# Mutating an antibody Fv against a bacterial cupin

The target was a bacterial cupin: MFVSHRDEIEKKQIESPSSNKVTKQVLVGPAQGWKDHVMRMFTLGKGGFAPRHAHPWQHIIYGVEGKGMLFMDGKDYPLTSGSTAYIPSDILHQISQTGDEPFVFICIVPEYGDK

The starting Fv, with heavy and light chains each numbered sequentially: VH: QVQLVQSGAEVKKPGASVKVSCKASGYTDDTDYYHWVRQAPGQGLEWVGWIFPYLGKAFYAQKFRGRVTMTRDTSISTAYMELSRLRSDDTAVYYCARSEYPSDSDGQWLDPWGRGTLVTVSS VL: QAVLTQPPSVSGAPGQRVTISCTGSSSYNGVNFAVHWYQQLPGTAPKLLIYEVNKRPSGVPDRFSGSKSGTSASLAITGLQAEDEADYYCQSRPDTSPGGVFGGGTQLTVL

Computed backbone of the complex, before any changes:
Amino acid sequence: MFVSHRDEIEKKQIESPSSNKVTKQVLVGPAQGWKDHVMRMFTLGKGGFAPRHAHPWQHIIYGVEGKGMLFMDGKDYPLTSGSTAYIPSDILHQISQTGDEPFVFICIVPEYGDK
Amino acid sequence: QVQLVQSGAEVKKPGASVKVSCKASGYTDDTDYYHWVRQAPGQGLEWVGWIFPYLGKAFYAQKFRGRVTMTRDTSISTAYMELSRLRSDDTAVYYCARSEYPSDSDGQWLDPWGRGTLVTVSS
Amino acid sequence: QAVLTQPPSVSGAPGQRVTISCTGSSSYNGVNFAVHWYQQLPGTAPKLLIYEVNKRPSGVPDRFSGSKSGTSASLAITGLQAEDEADYYCQSRPDTSPGGVFGGGTQLTVL
Repeated sequence: MFVSHRDEIEKKQIESPSSNKVTKQVLVGPAQGWKDHVMRMFTLGKGGFAPRHAHPWQHIIYGVEGKGMLFMDGKDYPLTSGSTAYIPSDILHQISQTGDEPFVFICIVPEYGDK
Repeated sequence: QVQLVQSGAEVKKPGASVKVSCKASGYTDDTDYYHWVRQAPGQGLEWVGWIFPYLGKAFYAQKFRGRVTMTRDTSISTAYMELSRLRSDDTAVYYCARSEYPSDSDGQWLDPWGRGTLVTVSS
Repeated sequence: QAVLTQPPSVSGAPGQRVTISCTGSSSYNGVNFAVHWYQQLPGTAPKLLIYEVNKRPSGVPDRFSGSKSGTSASLAITGLQAEDEADYYCQSRPDTSPGGVFGGGTQLTVL
């Protein structure tokens, strides 16, 4: 059983040449009792982006605030607050920030996809 | 520390198949990839493919599709590569290697490596 | 068609600095071009030398360093020693492939 707030959860800068201005928070996962999945929240600063890659697991995406773009299988899809996306396994994808404010989104993956 | 122990050298005739094994010792994570990389005598490194052992899902370089099969047995921490319809230019050392797979980066650097398995294809 | 191009050979005298280049073809994205470097001593398996452009694994001396500009990466070796005589490979994953591609390799000779 677990209840908290995003302001109380550790923020981690992602340092990689494949990404830019990415902050990660692990909100709910195995440590909180959810055995098979991890809910993460990402904040992309202005000009920020996650890696463009494919892998053998899916993402579930929900936009929290700001504006972004989902590149998925050769097409671009604008994302905003309330936007919902399902990224199938093995599909080339990337999420990036657009507009003037940080883009914040929730990302749910299987437990083996968060490491 | 993970160590990769590969099966011994093989001598095969053209048209045959070979199956090479790679056993991980020490603590292993089934969500890290096994890669196979080969090196013909006097030549460079050539990526053959990877297997994601948690799901048993493999992906092969286009050159080898249709002739290579990668499998694993997670209960004994072992990956396998089988190459069929062997030709003389398949003579090479076949390395296995592992990569971490961080979800938030494109982490496909190879560490550690096995010592390699020499496969010789001669008539 | 994704290709990483390295010079076939480089040489240097002990104590000097050498660089080895690795240039990605047009199918690489310069913004997120991540390159890894491997050293292969004669008769041995390759060994990870540099990962993610400029990071050194434990046990690799700081005289080995990496950098990039766009789709061009460089491995620098300072204070060159006889033991550095080896083949060096770059590797990177292009956007068009789920797997990494190796460069053709560079033979380093220490004079």

Every structure and outcome here was computed, with no binding measurement behind it.

## Variant 1

Heavy Leu55 was mutated to Lys, Pro102 to Tyr and Ser105 to Met. Leu55 had rested against target Pro56 and Tyr112, while the other two only grazed the target. Predicted binding trailed that of the incumbent, the starting Fv.

Tyr102 met target Lys115 and Met105 reached target Ile14 and Ser16, but Lys55 largely lost its partners. Giving up that hydrophobic contact may have outweighed the gains.

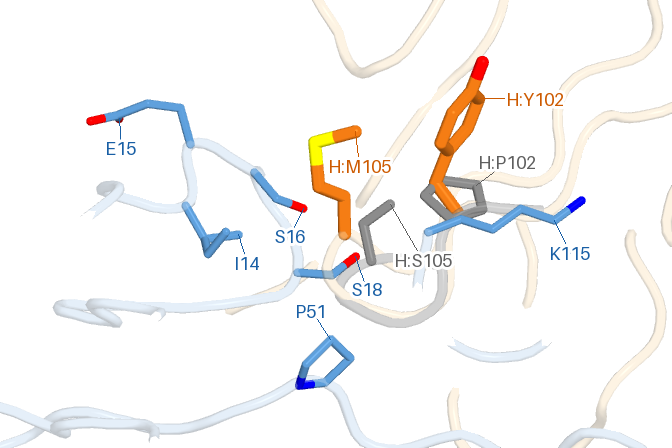
Heavy Ser105 to Met and Pro102 to Tyr (old side chains gray, new orange) with target Ile14, Ser16 and Lys115 (blue). These views use one predicted model apiece and draw its polar contacts as dashes; only those that persist from model to model count as bonds in the text.

## Variant 2

Heavy Phe52 went to Arg, heavy Ser103 to Tyr and light Asn32 to Asp. Phe52 had covered target Pro56, Trp57 and Tyr112, Ser103 had hydrogen-bonded to target Arg40 and the Gly113 backbone, and Asn32 had touched target Ser18. Together the mutations sharply lowered predicted affinity.

No reliable complex emerged. Either a charge on the hydrophobic patch or bulk at heavy 103 could have been responsible.

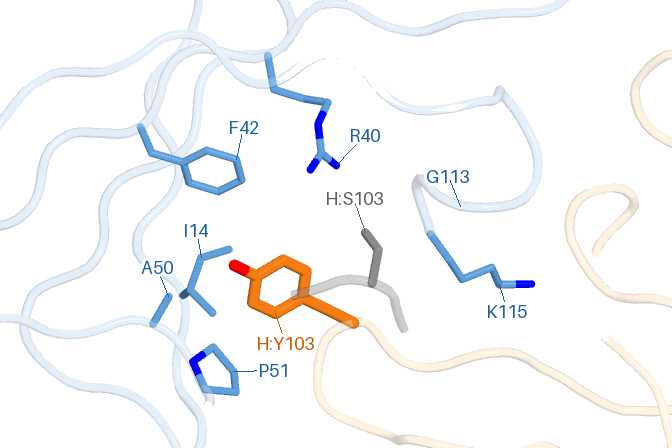
Heavy Ser103 to Tyr with target Arg40, Phe42 and Gly113.

## Variant 3

Heavy Pro102 to His and Ser105 to Val replaced two marginal contacts, while light Asp95 to Asn altered a residue lying against target Arg52. Binding was expected to be on par with the incumbent's, so the mutations were dropped.

Asn95 kept its contact and Val105 settled against target Ser16. Light Glu52 and Lys55 lost hydrogen bonds to target Ser16 and Glu15, respectively, perhaps cancelling the gain.

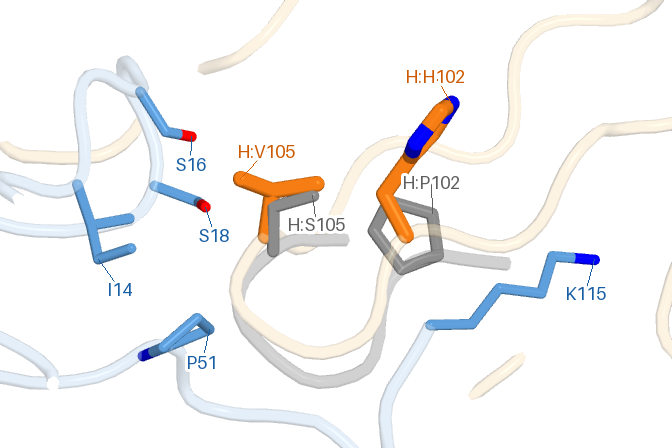
Heavy Ser105 to Val and Pro102 to His with target Ser16 and Lys115.

## Variant 4

Heavy Ser103 went to Tyr, heavy Asp106 to Asn and light Glu52 to Gly. On the target, Ser103 had bonded to Arg40 and Gly113, Asp106 had brushed Ser18 and His53, and Glu52 had engaged Ser16 and Pro17. Modelled binding fell far behind the incumbent's.

The Fv could not be placed with confidence. Tyr103, shared with variant 2, was a plausible but unisolated cause.

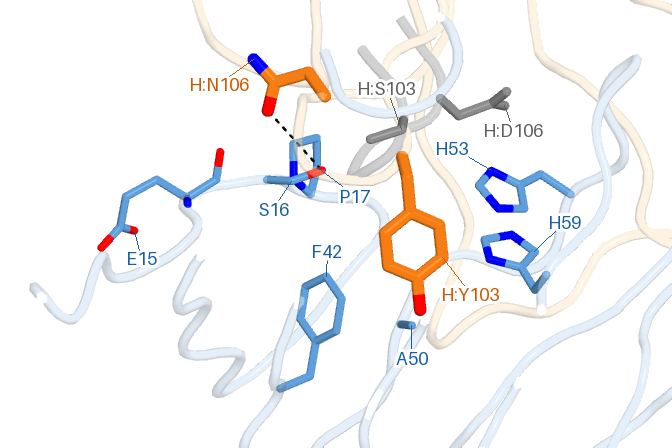
Heavy Ser103 to Tyr and Asp106 to Asn with target Ser16, Phe42 and His53.

## Variant 5

Heavy Pro102 went to Glu, Ser103 to Tyr and Asp106 to Gln. Only the serine, with its two hydrogen bonds, had been firmly engaged. These mutations greatly reduced computed affinity.

Again the geometry was uncertain. Three losses in different company suggested that tyrosine's ring was too large for this site.

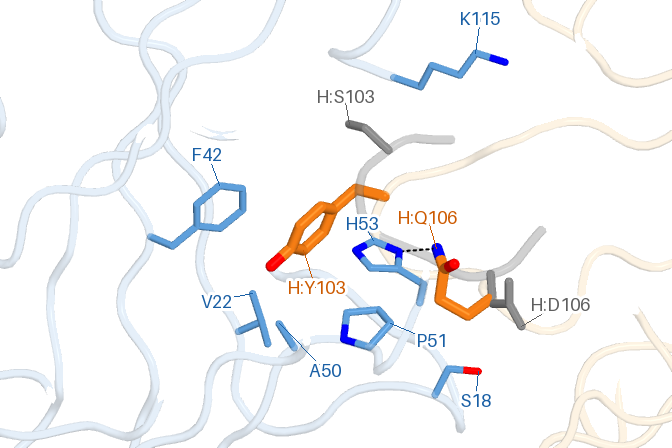
Heavy Ser103 to Tyr and Asp106 to Gln with target Phe42, Pro51 and His53.

## Variant 6

Heavy Ser103, the partner of target Arg40 and Gly113, was mutated alone to Pro. Expected binding was much weaker than the incumbent's.

There was no dependable structure to inspect. Proline lacks a hydroxyl and restricts the backbone, which this version of the loop apparently tolerated poorly.

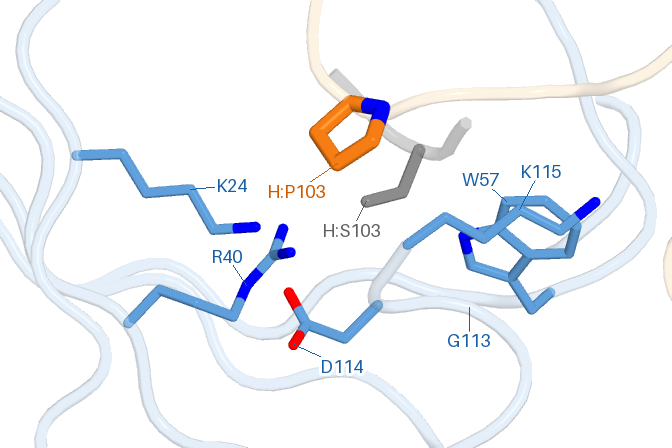
Heavy Ser103 to Pro with target Arg40, Trp57 and Gly113.

## Variant 7

Light Val31, which sat against target Phe49 in CDR-L1, went to Ala. Predicted binding surpassed that of the incumbent, and this variant took its place.

Ala31 still touched the same ring. A smaller side chain may have fitted more comfortably, but the contacts did not explain the gain.

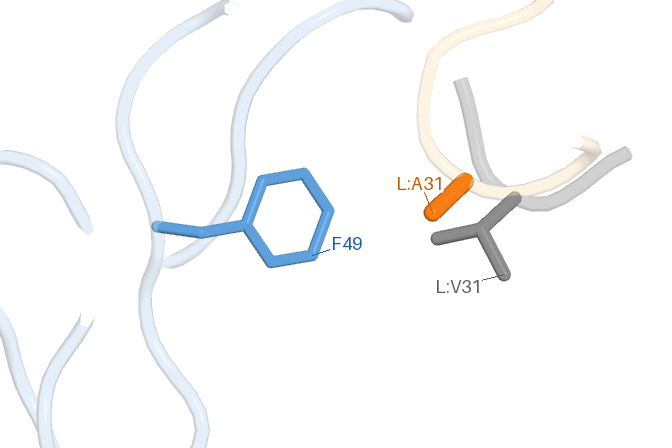
Light Val31 to Ala with target Phe49.

## Variant 8

Heavy Ser103 to Pro was tried on the new incumbent, where the serine leaned on target Trp57 and hydrogen-bonded to the Gly113 backbone. The mutation cut predicted affinity steeply.

No trustworthy pose resulted, so light Ala31 had seemingly done nothing to accommodate the proline.

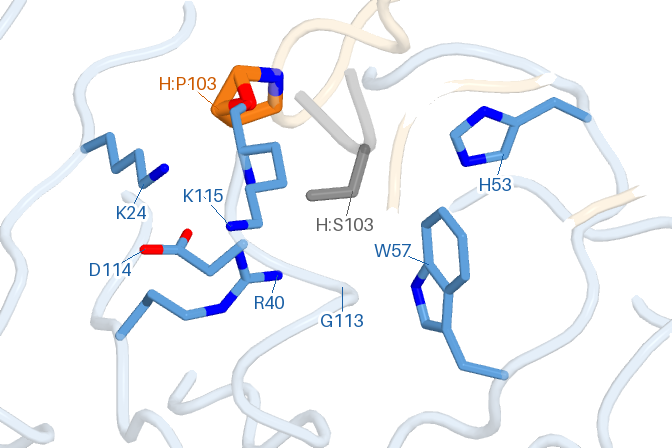
Heavy Ser103 to Pro with target His53, Trp57 and Gly113.

## Variant 9

Heavy Ser103 to Pro, beside target Trp57 and Gly113, was combined with light Ala34 to Ile and Val53 to Ile, both at contacts with target Pro17. Binding was expected to be far weaker than the incumbent's.

Both isoleucines kept that contact, and light Asp95 gained a salt bridge to target Arg52. Pro103 lay against target Asp114 and Lys115, however, and heavy Asp104 lost its packing against target Lys24, suggesting a displaced loop.

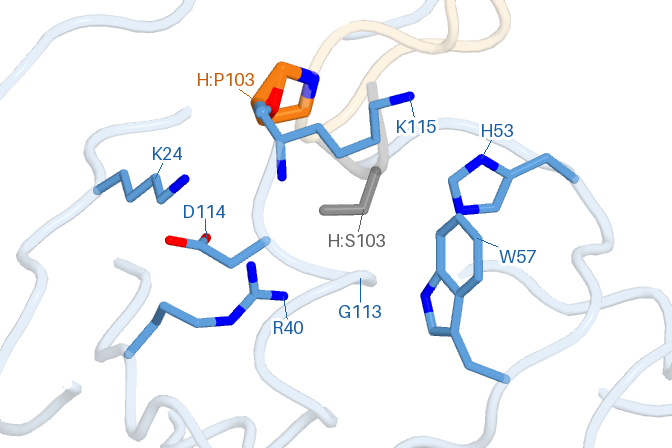
Heavy Ser103 to Pro with target Lys24, Asp114 and Lys115.

## Variant 10

Heavy Ser103 went to Glu, putting a charge where serine had met target Trp57 and Gly113. Computed binding fell short of the incumbent's.

Glu103 formed salt bridges with target Lys24 and Arg40, but heavy Asp104 lost those same bridges. The glutamate also sat near negatively charged target Asp114. It probably just displaced a neighbor that already served these basic residues well.

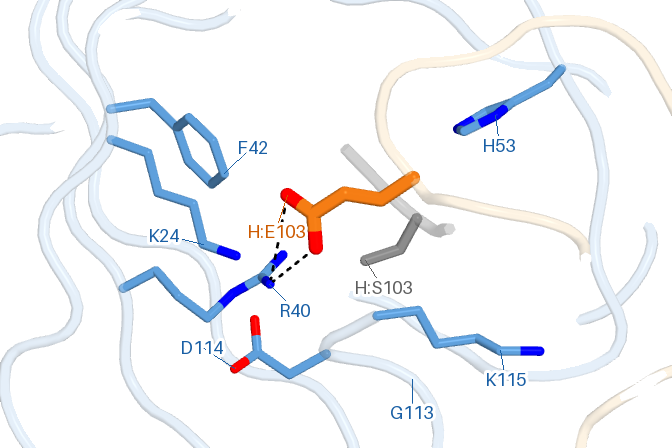
Heavy Ser103 to Glu with target Lys24, Arg40 and Asp114.

## Variant 11

Heavy Thr28 went to Ile, heavy Pro102 to His and light Ala34 to Ile. Thr28 had lacked a stable contact, Pro102 had grazed target Lys115, and Ala34 had touched target Pro17. The mutations left predicted affinity roughly unchanged and were not kept.

The new residues behaved like the old. Elsewhere, gains such as a salt bridge from heavy Asp29 to target Lys115 may have balanced losses such as heavy Ser103's bond to target Gly113.

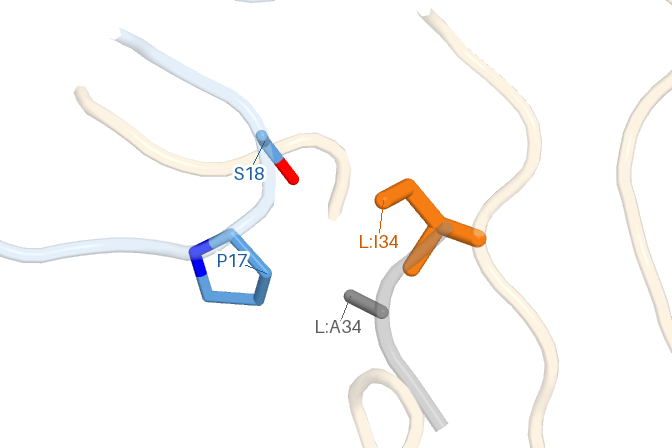
Light Ala34 to Ile with target Pro17 and Ser18.

## Variant 12

Heavy Ser105, in faint contact with target Ser16, Pro51 and His53, went to Phe. Expected binding was weaker than the incumbent's.

Phe105 pressed against target Ile14 and Ser16, so more contact did not mean a better design. The ring may have crowded the loop, though the contacts left the cause open.

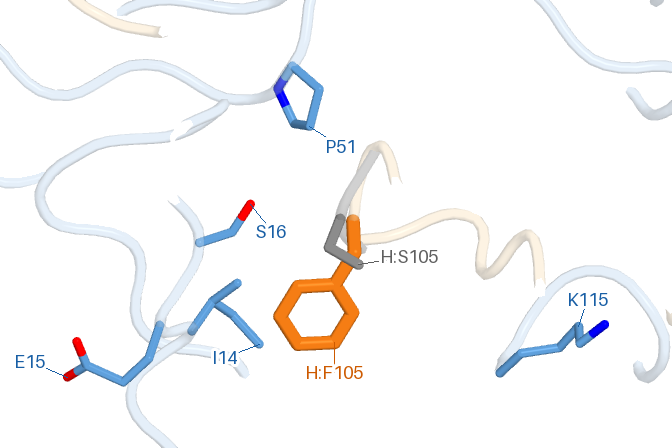
Heavy Ser105 to Phe with target Ile14 and Ser16.

## Variant 13

Heavy Leu55 went to Phe, Ser103 to Asp and Ser105 to Asp. On the target, Leu55 had met Pro56 and Tyr112, Ser103 had met Trp57 and Gly113, and Ser105 had made only glancing contacts. Predicted binding lagged far behind the incumbent's.

No convincing complex was found. Four consecutive aspartates at heavy 103 to 106 may have repelled one another or target Asp114.

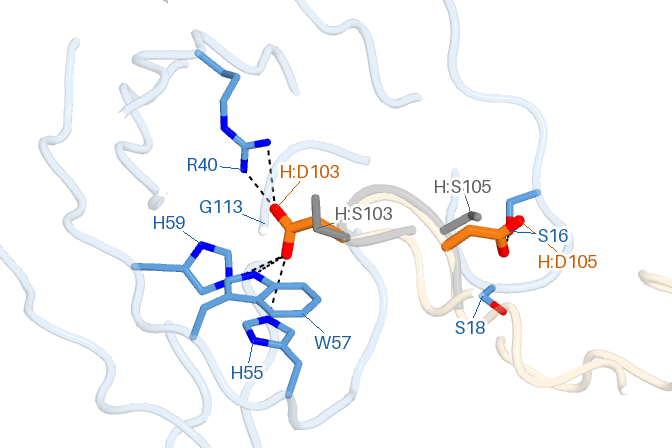
Heavy Ser103 to Asp and Ser105 to Asp with target Ser16, Arg40 and Trp57.

## Variant 14

Heavy Tyr54 went to Thr, Leu55 to Ile and the loosely engaged Ser105 to Gln. The first two had flanked target Tyr112, with Tyr54 also hydrogen-bonding to target Glu111. This set lowered modelled affinity severely.

Thr54 and Ile55 kept their packing partners and Gln105 reached target Ser16, but the Glu111 bond vanished. Losing tyrosine's reach and broad ring may have contributed.

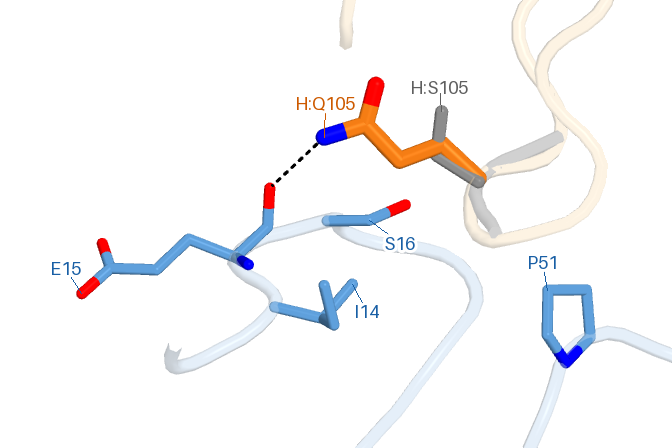
Heavy Ser105 to Gln with target Ile14 and Ser16.

## Variant 15

Heavy Pro102 went to His, Ser103 to Pro and Gln108 to His. Pro102 had skimmed target Lys115, Ser103 had engaged target Trp57 and Gly113, and Gln108 had made no lasting contact. Binding was expected to be stronger than the incumbent's, and all three mutations were carried forward.

Pro103 rested on target Trp57, while neither histidine gained a contact. Heavy Ser105 made a backbone hydrogen bond to target Ser16, and heavy Asp106 met target Pro51 and hydrogen-bonded to His53, although heavy Tyr54 released target Glu111. Moving the proline along by one position, instead of having two in a row, may have reshaped CDR-H3 favorably. No single mutation could take the credit.

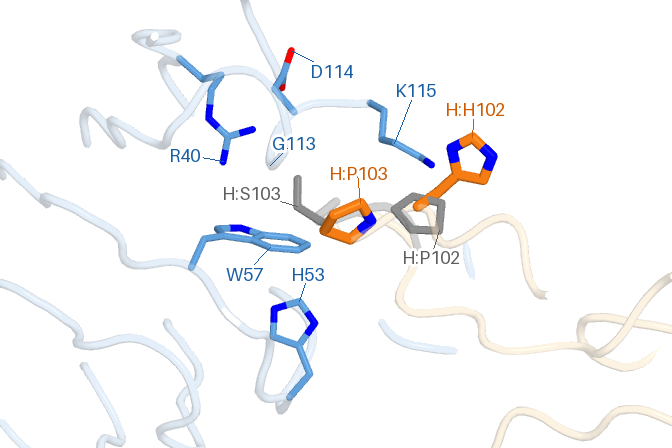
Heavy Ser103 to Pro and Pro102 to His with target His53, Trp57 and Lys115.

## Variant 16

Light Ala34 went to Ile, Asp95 to Asn and Ser97 to Val. They had touched target Pro17, Arg52 and, faintly, Leu92, respectively. Predicted binding trailed that of the incumbent.

Ile34 kept its partner, Asn95 shifted to target Leu92, and Val97 held no contact. Light Arg93 lost its hydrogen bond to the target Arg52 backbone, and light Asn32 and Val53 left target Ser18 and Pro17, suggesting a loosened light chain.

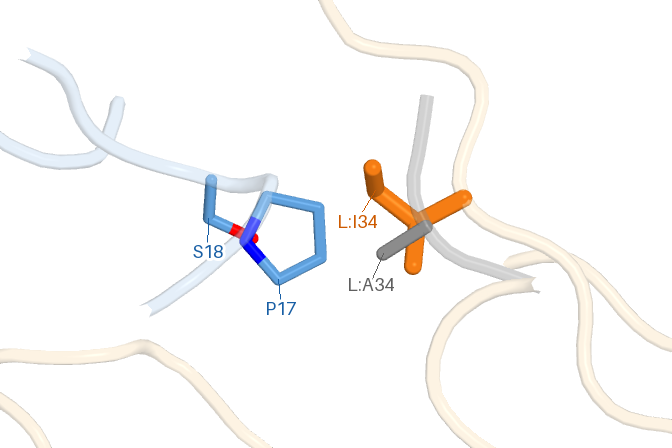
Light Ala34 to Ile with target Pro17 and Ser18.

## The resulting design

Variant 15 was the best overall, carrying light Val31 to Ala with heavy Pro102 to His, Ser103 to Pro and Gln108 to His. Its predicted binding far exceeded the starting Fv's, and its interface was modelled with confidence.

Its sequence: VH: QVQLVQSGAEVKKPGASVKVSCKASGYTDDTDYYHWVRQAPGQGLEWVGWIFPYLGKAFYAQKFRGRVTMTRDTSISTAYMELSRLRSDDTAVYYCARSEYHPDSDGHWLDPWGRGTLVTVSS VL: QAVLTQPPSVSGAPGQRVTISCTGSSSYNGANFAVHWYQQLPGTAPKLLIYEVNKRPSGVPDRFSGSKSGTSASLAITGLQAEDEADYYCQSRPDTSPGGVFGGGTQLTVL

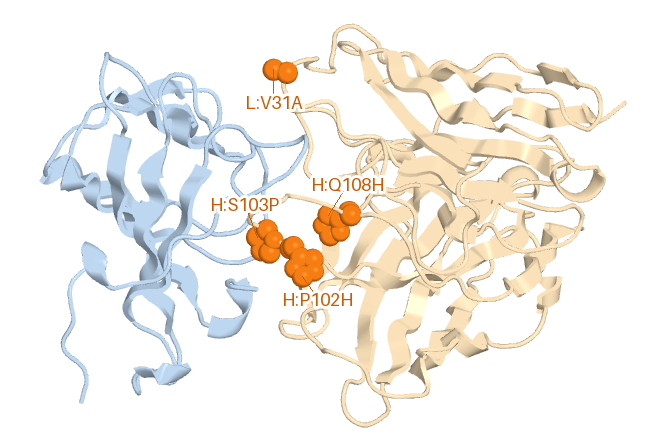
The whole final complex, with the target pale blue, the Fv pale orange and the mutated side chains as orange spheres.

## What this target wanted

The predictions favored aromatic and hydrophobic side chains at heavy Phe52, Tyr54 and Leu55, over the target patch of Pro56, Trp57 and Tyr112. Complementary charges accompanied them: heavy Asp104 with target Lys24 and Arg40, heavy Asp32 with target Lys115, and heavy Lys57 with target Asp90. These three persisted but were never tested by mutation.

In CDR-H3, the favored arrangement put heavy Pro103 on target Trp57, though only alongside heavy His102 and His108, with Ser105 and Asp106 supplying hydrogen bonds. The light chain did best with a small Ala31 against target Phe49, while keeping its contacts with target Pro17 and Arg52.

The predictions disfavored variants with tyrosine or an acid at heavy 103, prolines at both heavy 102 and 103, long or bulky side chains at heavy 105, or a changed CDR-H2 patch, although much of that evidence came from combined mutations.